How does a binder grip a surface where greasy side chains lie among lysines and arginines, and where helices give way to a loop? It must cover the nonpolar parts without stranding charges or backbone groups away from water. That is the problem this site on an EexN family lipoprotein poses for a nanobody.

Target sequence: MKKILILITAMFLFGCNEKIYTVEDFKNNKELLDEYRKKCKNGEIDGDSLNCQNSHKAMIGLSRPTNTGKWTD

Starting nanobody: QVQLQESGGGLVQAGSSLRLACAATGSISDDNNMGWYRQAPGKQRGMVAIITSLGYAEYADSVKGRFTISRDNAKNTVYLQMNSLKPEDTATYYCHAVDFAFTGGGWDYNSYWGQGTQVTVSS

Backbone model:
Amino acid sequence: MKKILILITAMFLFGCNEKIYTVEDFKNNKELLDEYRKKCKNGEIDGDSLNCQNSHKAMIGLSRPTNTGKWTD
Amino acid sequence: QVQLQESGGGLVQAGSSLRLACAATGSISDDNNMGWYRQAPGKQRGMVAIITSLGYAEYADSVKGRFTISRDNAKNTVYLQMNSLKPEDTATYYCHAVDFAFTGGGWDYNSYWGQGTQVTVSS
């Protein structure tokens, strides 16, 4: 019982470890961008979170007609 | 298919204001960016403002503080409020939309252009 409680607590602490992706990370990894675009849209993550803000900044860069995946702003 | 219809252009005096609107009709998803580009004769088409579905907006430096982009998601309509207009703002203004729910392949999301509306600012 104690071993199970310790494992659950450790998993709970590690489960709070959320990586923050940069705008450049999103612009260089389409699968990652598409994942966060969907999660932000469907409310799975908070729309005001840094990952959602950065994914939307990346989408602005990708909206430009001559976009090559680079972002200069 | 998606169609973009611009309105609100015209001939105005310097210092005046105009409000452009662009309505999207057709099968556009709610996961889209909309924005405005402009092109004067002999120049390349340049970004004016872009707004995401969550309302995050970016502007060209030349229009910051004078122009405001906004959108009404229920109407699939984007607006550009243009204040303190100058002769150098004279251009054809094009609406542009990018639908992130659909892609033509890789990084080529489906995108659409309007026909453009003329804004002419006289001194």
């Amino acid at each position: 019982m104690k071993k199970i409680l310790i494992l659950i607590t450790a998993m709970f602490l590690f489960g709070c470890n959320e990586k923050i992706y940069t705008v450049e990370d999103f612009k260089n990894n389409k699968e990652l961008l598409d994942e966060y675009r969907k999660k932000c849209k469907n409310g799975e993550i908070d729309g005001d979170s840094l990952n959602c803000q950065n994914s939307h900044k990346a989408m602005i860069g990708l909206s430009r007609p001559t976009n090559t995946g680079k972002w200069t702003d | 298919q998606v169609q973009l219809q611009e309105s609100g252009g015209g001939l105005v005096q310097a210092g005046s204001s105009l409000r452009l609107a662009c309505a999207a009709t057709g099968s556009i998803s709610d996961d889209n960016n909309m924005g405005w580009y402009r092109q004067a004769p002999g120049k390349q088409r340049g970004m004016v403002a872009i707004i995401t579905s969550l309302g995050y907006a970016e502007y060209a430096d030349s229009v910051k503080g004078r122009f405001t982009i906004s959108r009404d998601n229920a109407k699939n309509t984007v607006y550009l409020q243009m204040n303190s207009l100058k002769p150098e703002d004279t251009a054809t203004y094009y609406c542009h939309a990018v639908d992130f729910a659909f892609t033509g392949g890789g990084w080529d999301y489906n995108s659409y252009w309007g026909q453009g509306t003329q804004v002419t600012v006289s001194s």

All structures and binding effects here are computed predictions, and experiments might tell a different story. Numbering is sequential along each chain, with no antibody scheme, and residues belong to the binder unless marked as the target's. Each round edits the reference, the best design so far, and its edits carry forward only if it ranks better.

## Round 1

What happens when W107F and Y109Q replace two large aromatics in CDR3?

Result: The modelled interface improves, and both edits enter the reference. W107 lay against target K27, N28, N29, K30 and L62, whereas F107 sits against target L62 and W71. Q109 gives up the tyrosine's contact with target K30 and hydrogen bond to target D34. More hydrophobic surroundings may suit the phenyl ring, but neither edit can be credited alone.

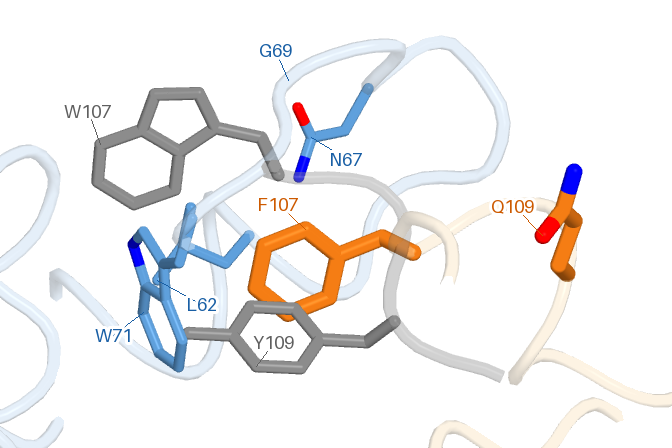
W107F and Y109Q near target L62, N67, G69 and W71, with the old binder laid onto the new pose, old side chains gray, new ones orange and target residues blue. Each close-up shows one of several predicted models, with close polar atoms joined by dashes; the text counts only contacts that most of the models share.

## Round 2

How does N33V in CDR1 fare alongside G106R in CDR3?

Result: The pair outperforms in silico and becomes the reference. V33 still touches target M59 and S63, without the asparagine's hydrogen bonds to them. Where G106 only grazed target K70, R106 lies along target T68 and G69. G104 also gains a backbone hydrogen bond with target W71, so a closer fit to the target's loop may contribute.

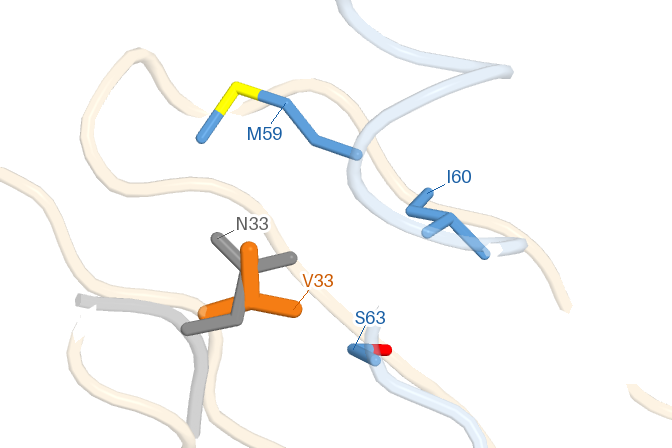
N33V beside target M59, I60 and S63.

## Round 3

What follows from D31Y in CDR1 and Y56F in CDR2?

Result: The design ranks worse. Y31 touches target R37 and M59 but cannot make the aspartate's salt bridge to that arginine. F56 keeps the tyrosine's contacts with target H56, K57 and I60, adding target Q53. The pose shifts, and F102, G104 and G105 lose their hold on target W71. Either that or the missing charge pair could be responsible.

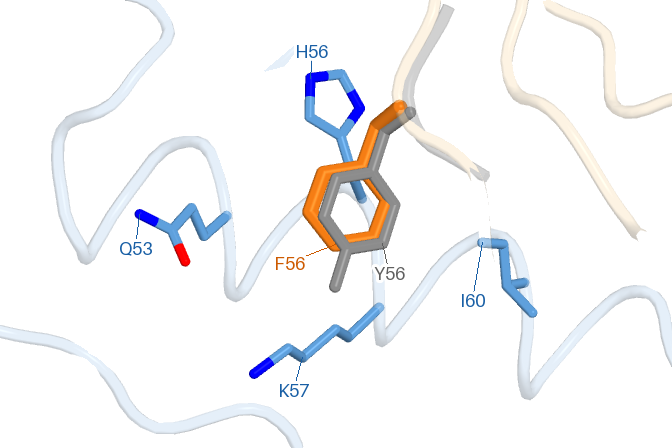
Y56F with target Q53, H56, K57 and I60.

## Round 4

And if Y56R in CDR2 accompanies G104L in CDR3?

Result: This is a predicted loss. R56 keeps the tyrosine's neighbours but brings a positive charge close to target K57, which probably repels it. L104 merely brushes target K30 and lacks the glycine's backbone bond with target W71.

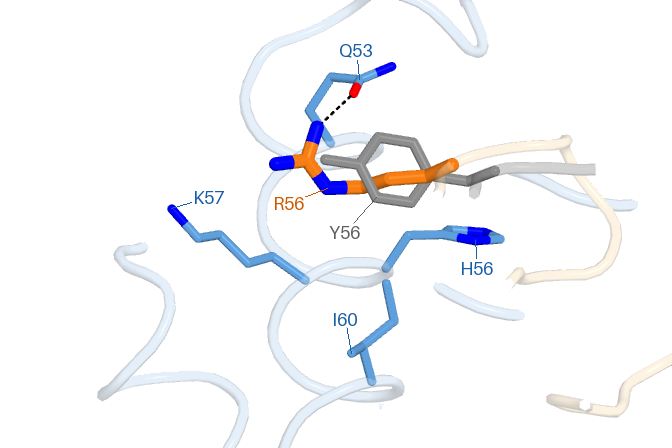
Y56R among target Q53, H56, K57 and I60.

## Round 5

What comes of replacing two acids, through E58P in CDR2 and D108V in CDR3?

Result: The modelled interface deteriorates sharply. P58 touches target I60 as the glutamate did, while V108 loses the aspartate's contact with target T68. The binder shifts, parting I50 from target R64 and L54 from target C40. Proline restricts the backbone and may distort CDR2, though its effect is not isolated.

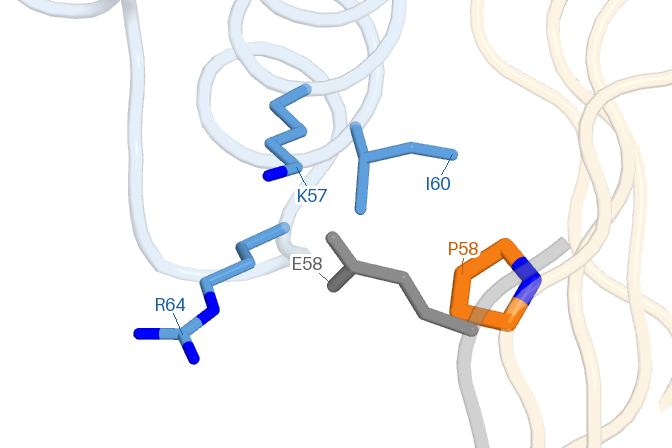
E58P near target K57, I60 and R64.

## Round 6

How does the site respond to L54K in CDR2 and G104N in CDR3?

Result: The design ranks far worse. L54 nestled against target C40, K41 and H56, and K54 retains only the histidine. A lysine plausibly fits poorly where leucine covered nonpolar atoms beside a positive charge. N104 finds no lasting partner, and the backbone bonds from positions 104 and 105 to target W71 disappear.

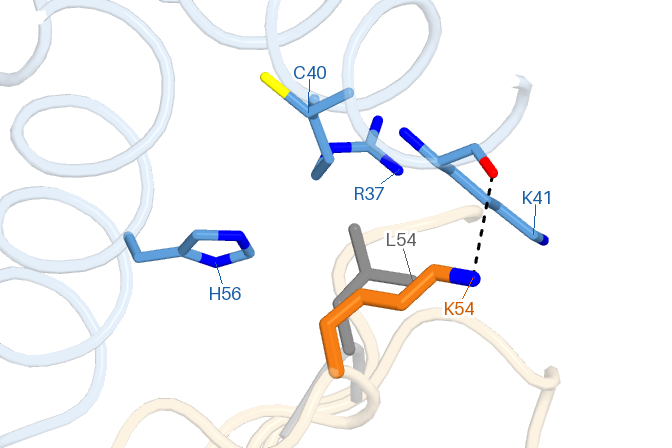
L54K with target R37, C40, K41 and H56.

## Round 7

What do two threonines in CDR3, V98T and G105T, bring?

Result: They underperform in silico. T98 keeps the valine's contact with target S63 and adds a hydrogen bond to its backbone. T105, however, exchanges the glycine's backbone bond with target W71 for a glancing touch on target K30. The pose shifts and F102 and G104 also release the tryptophan, which may outweigh the new bond.

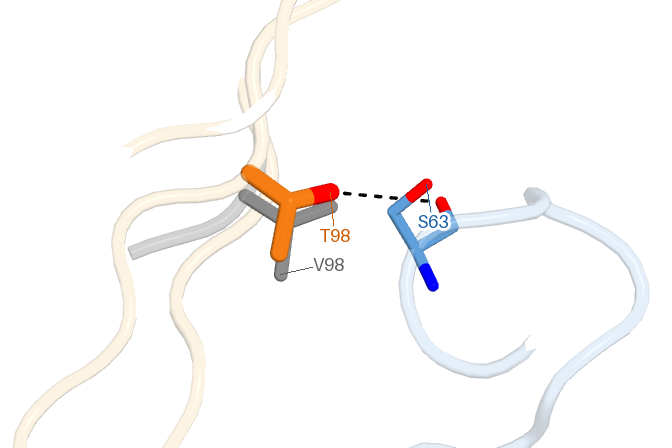
V98T beside target S63.

## Round 8

Where do T52A in CDR2 and D108N in CDR3 lead?

Result: The predicted loss is large. T52 hydrogen-bonded to target H56 and rested against both it and target I60. Alanine has no hydroxyl and scarcely reaches the isoleucine. N108, although similar in shape to aspartate, loses target T68, and CDR3 gives up contacts with target W71 as the pose moves.

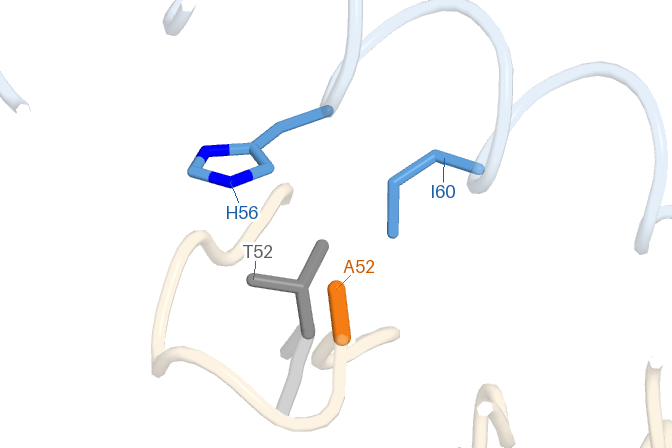
T52A next to target H56 and I60.

## Round 9

What is the effect of D30Q in CDR1 with F100S in CDR3?

Result: The design underperforms by a wide margin in silico. Q30 loses the salt bridge to target K41. F100 covered target M59, L62 and S63, while the small serine only skims target R37, and the pose shifts. A charge pair and a hydrophobic contact vanish together, so their shares of the cost are unknown.

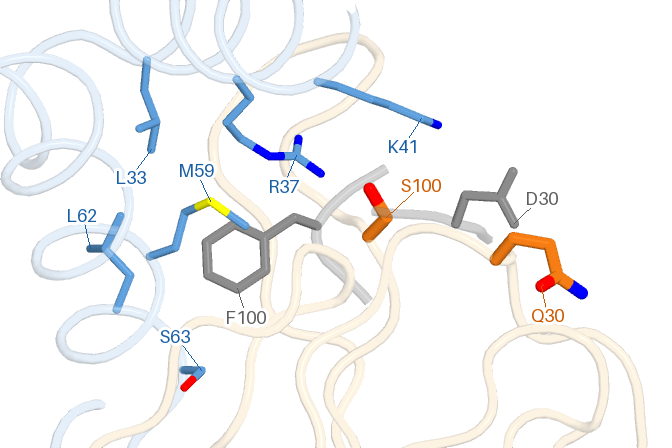
F100S and D30Q with target L33, R37, K41, M59, L62 and S63.

## Round 10

What if Y56F in CDR2 is paired with H96N at the base of CDR3?

Result: The modelled interface deteriorates. F56 meets the same target residues as the tyrosine. N96 leaves target P65, where the histidine ring rested, and hardly reaches target S63. Losing that ring contact may matter, as may the accompanying loss of the glycines' bonds to target W71.

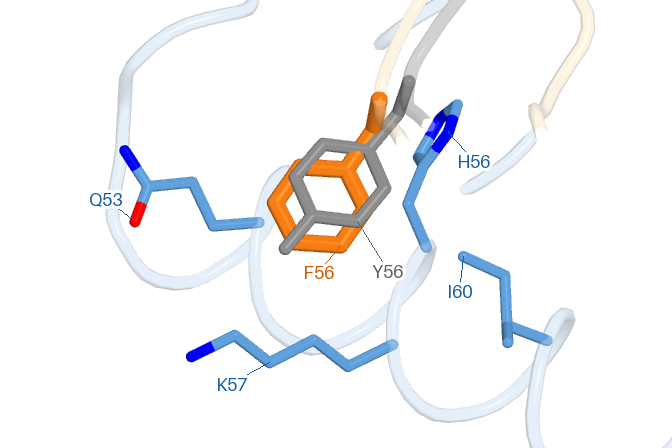
Y56F against target Q53, H56, K57 and I60.

## Round 11

How do T103L and D108H, both in CDR3, compare with the reference?

Result: They rank worse. T103 had only marginal contact with target K30, W71 and D73, and leucine finds nothing steady. H108 loses target T68. The pose shifts and F102, G104 and G105 leave target W71, suggesting that residues with little direct contact can still shape CDR3.

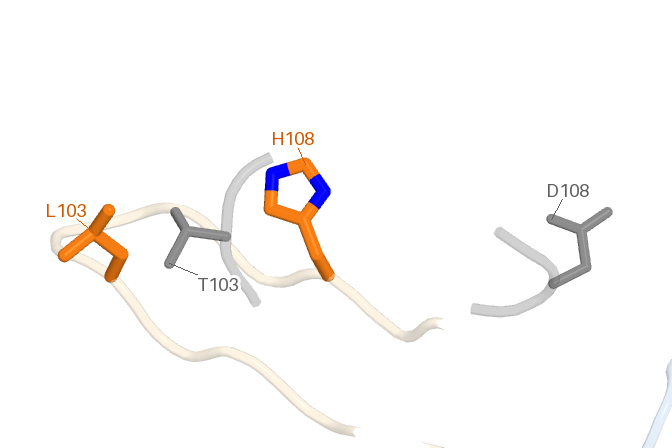
D108H and T103L, with the old binder laid onto the new pose and no target residue close enough to draw.

## Round 12

What happens when E58F adds a ring to CDR2 and F102S removes one from CDR3?

Result: The exchange is a predicted loss. F58 touches target I60, as the glutamate did. S102 keeps neither the phenylalanine's contact with target W71 nor its backbone hydrogen bond to target K30. Y56 also moves off target K57 and I60, so disturbance in either loop could explain the outcome.

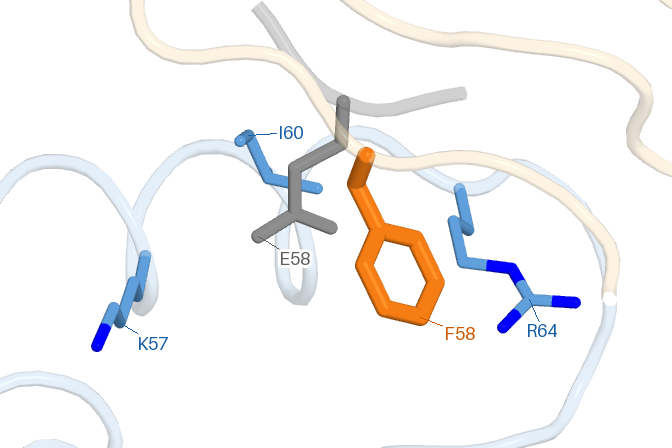
E58F near target K57, I60 and R64.

## Round 13

How does CDR3 do with F100K and F102L?

Result: The modelled interface deteriorates greatly. Neither new side chain settles on the target, whereas the rings covered target M59, L62, S63 and W71 between them. The pose shifts too. Lysine's charge probably suits this largely nonpolar surface poorly, and leucine may lack the flat face needed against tryptophan.

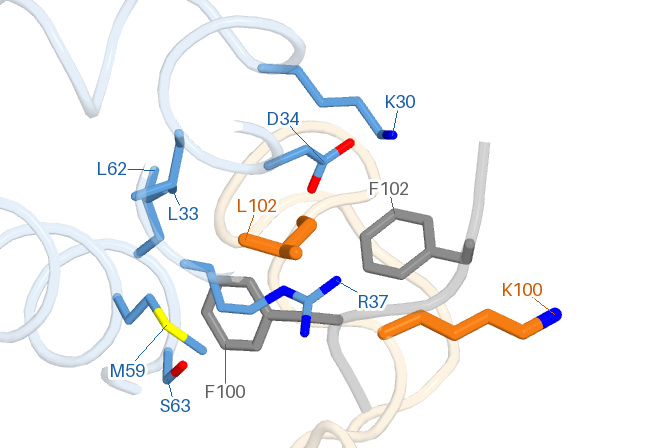
F100K and F102L with target K30, L33, D34, R37, M59, L62 and S63.

## Round 14

What does D31Q in CDR1 do together with E58F in CDR2?

Result: This pair underperforms in silico. Q31 stays against target R37 but, being neutral, forms no salt bridge. F58 keeps target I60 and adds target D73. That extra contact apparently fails to offset the losses, which include the glycines' backbone bonds with target W71.

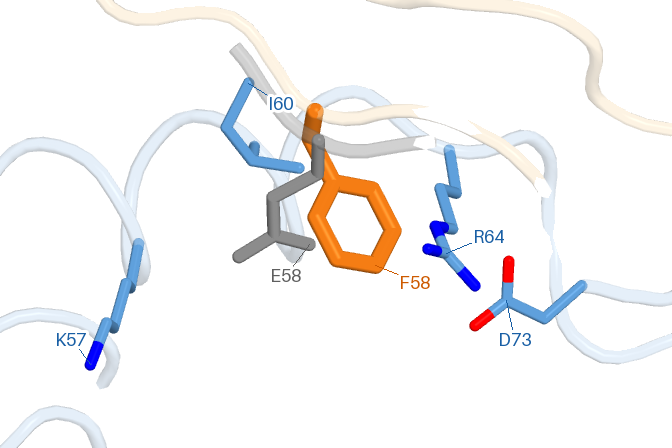
E58F beside target K57, I60, R64 and D73.

## Round 15

What if F100G removes bulk from CDR3 while T103I adds some nearby?

Result: The design ranks worse. G100 makes a backbone hydrogen bond to target R37, and position 103, formerly at the fringe, takes over target M59 and L62 from the missing ring. The substitution seems to come at a price, since the pose shifts and F102, G104 and G105 let go of target W71.

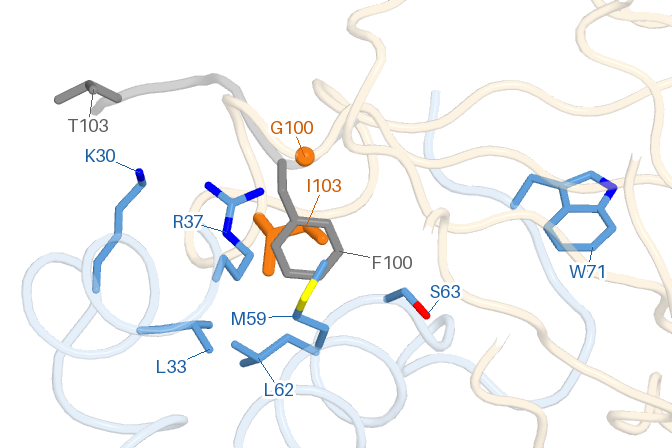
F100G and T103I among target K30, L33, R37, M59, L62, S63 and W71.

## Round 16

How do D30S in CDR1 and E58R in CDR2 play out?

Result: They bring a predicted loss. S30 offers target K41 a hydrogen bond in place of a salt bridge, and R58 keeps the contact with target I60. The glycines' bonds to target W71 are lost as well. A more positive binder may be a poorer match for this basic site.

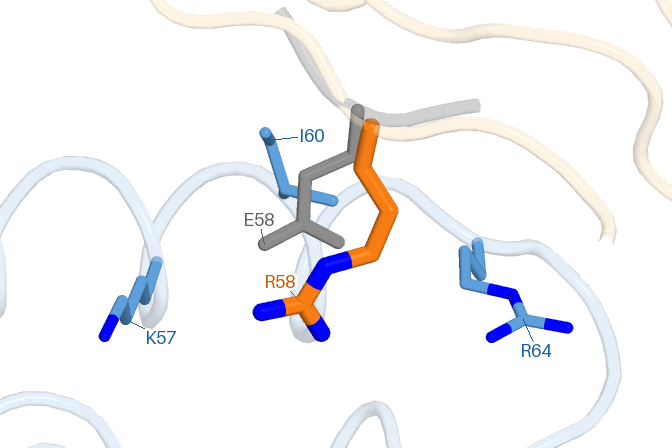
E58R near target K57, I60 and R64.

## What the target asks of a binder

The best design overall is the reference from round 2, carrying N33V, G106R, W107F and Y109Q. It ranks far better than the start, and its interface is predicted with moderate confidence.

Final nanobody: QVQLQESGGGLVQAGSSLRLACAATGSISDDNVMGWYRQAPGKQRGMVAIITSLGYAEYADSVKGRFTISRDNAKNTVYLQMNSLKPEDTATYYCHAVDFAFTGGRFDQNSYWGQGTQVTVSS

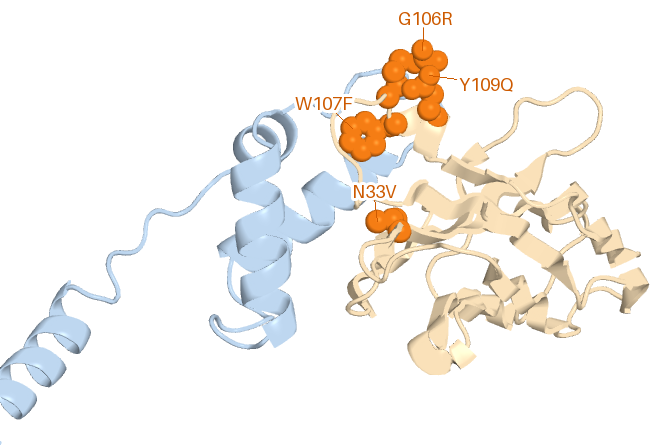
The whole final complex, with the target pale blue, the binder pale orange and side chains that differ from the start as orange spheres.

Because edits come in pairs, the preferences of single positions are inferences. Along the target's helices, the predictions favor acids at 30 and 31 facing target K41 and R37, and nonpolar cover from V33 and F100 around target M59. In CDR2 they favor a small hydrogen-bonding side chain at 52, leucine at 54 and tyrosine at 56, all gathered around target H56.

At the target's loop, H96 and the untested framework residues Y37 and W113 meet target P65. The predictions favor phenylalanines at 102 and 107 against target W71, glycines at 104 and 105 to bond with its backbone, and R106 and D108 beside target T68. Every design that ranks worse loses some contact with target W71, even when its edits lie outside CDR3.

The changes to avoid, by these predictions, are neutralizing the CDR1 acids, adding positive charge to CDR2, putting proline at 58, removing the rings at 100 and 102, and replacing G104, G105 or D108. They favor a binder that pairs with the helices' charges and covers their nonpolar patch while CDR3 stays against the target's loop.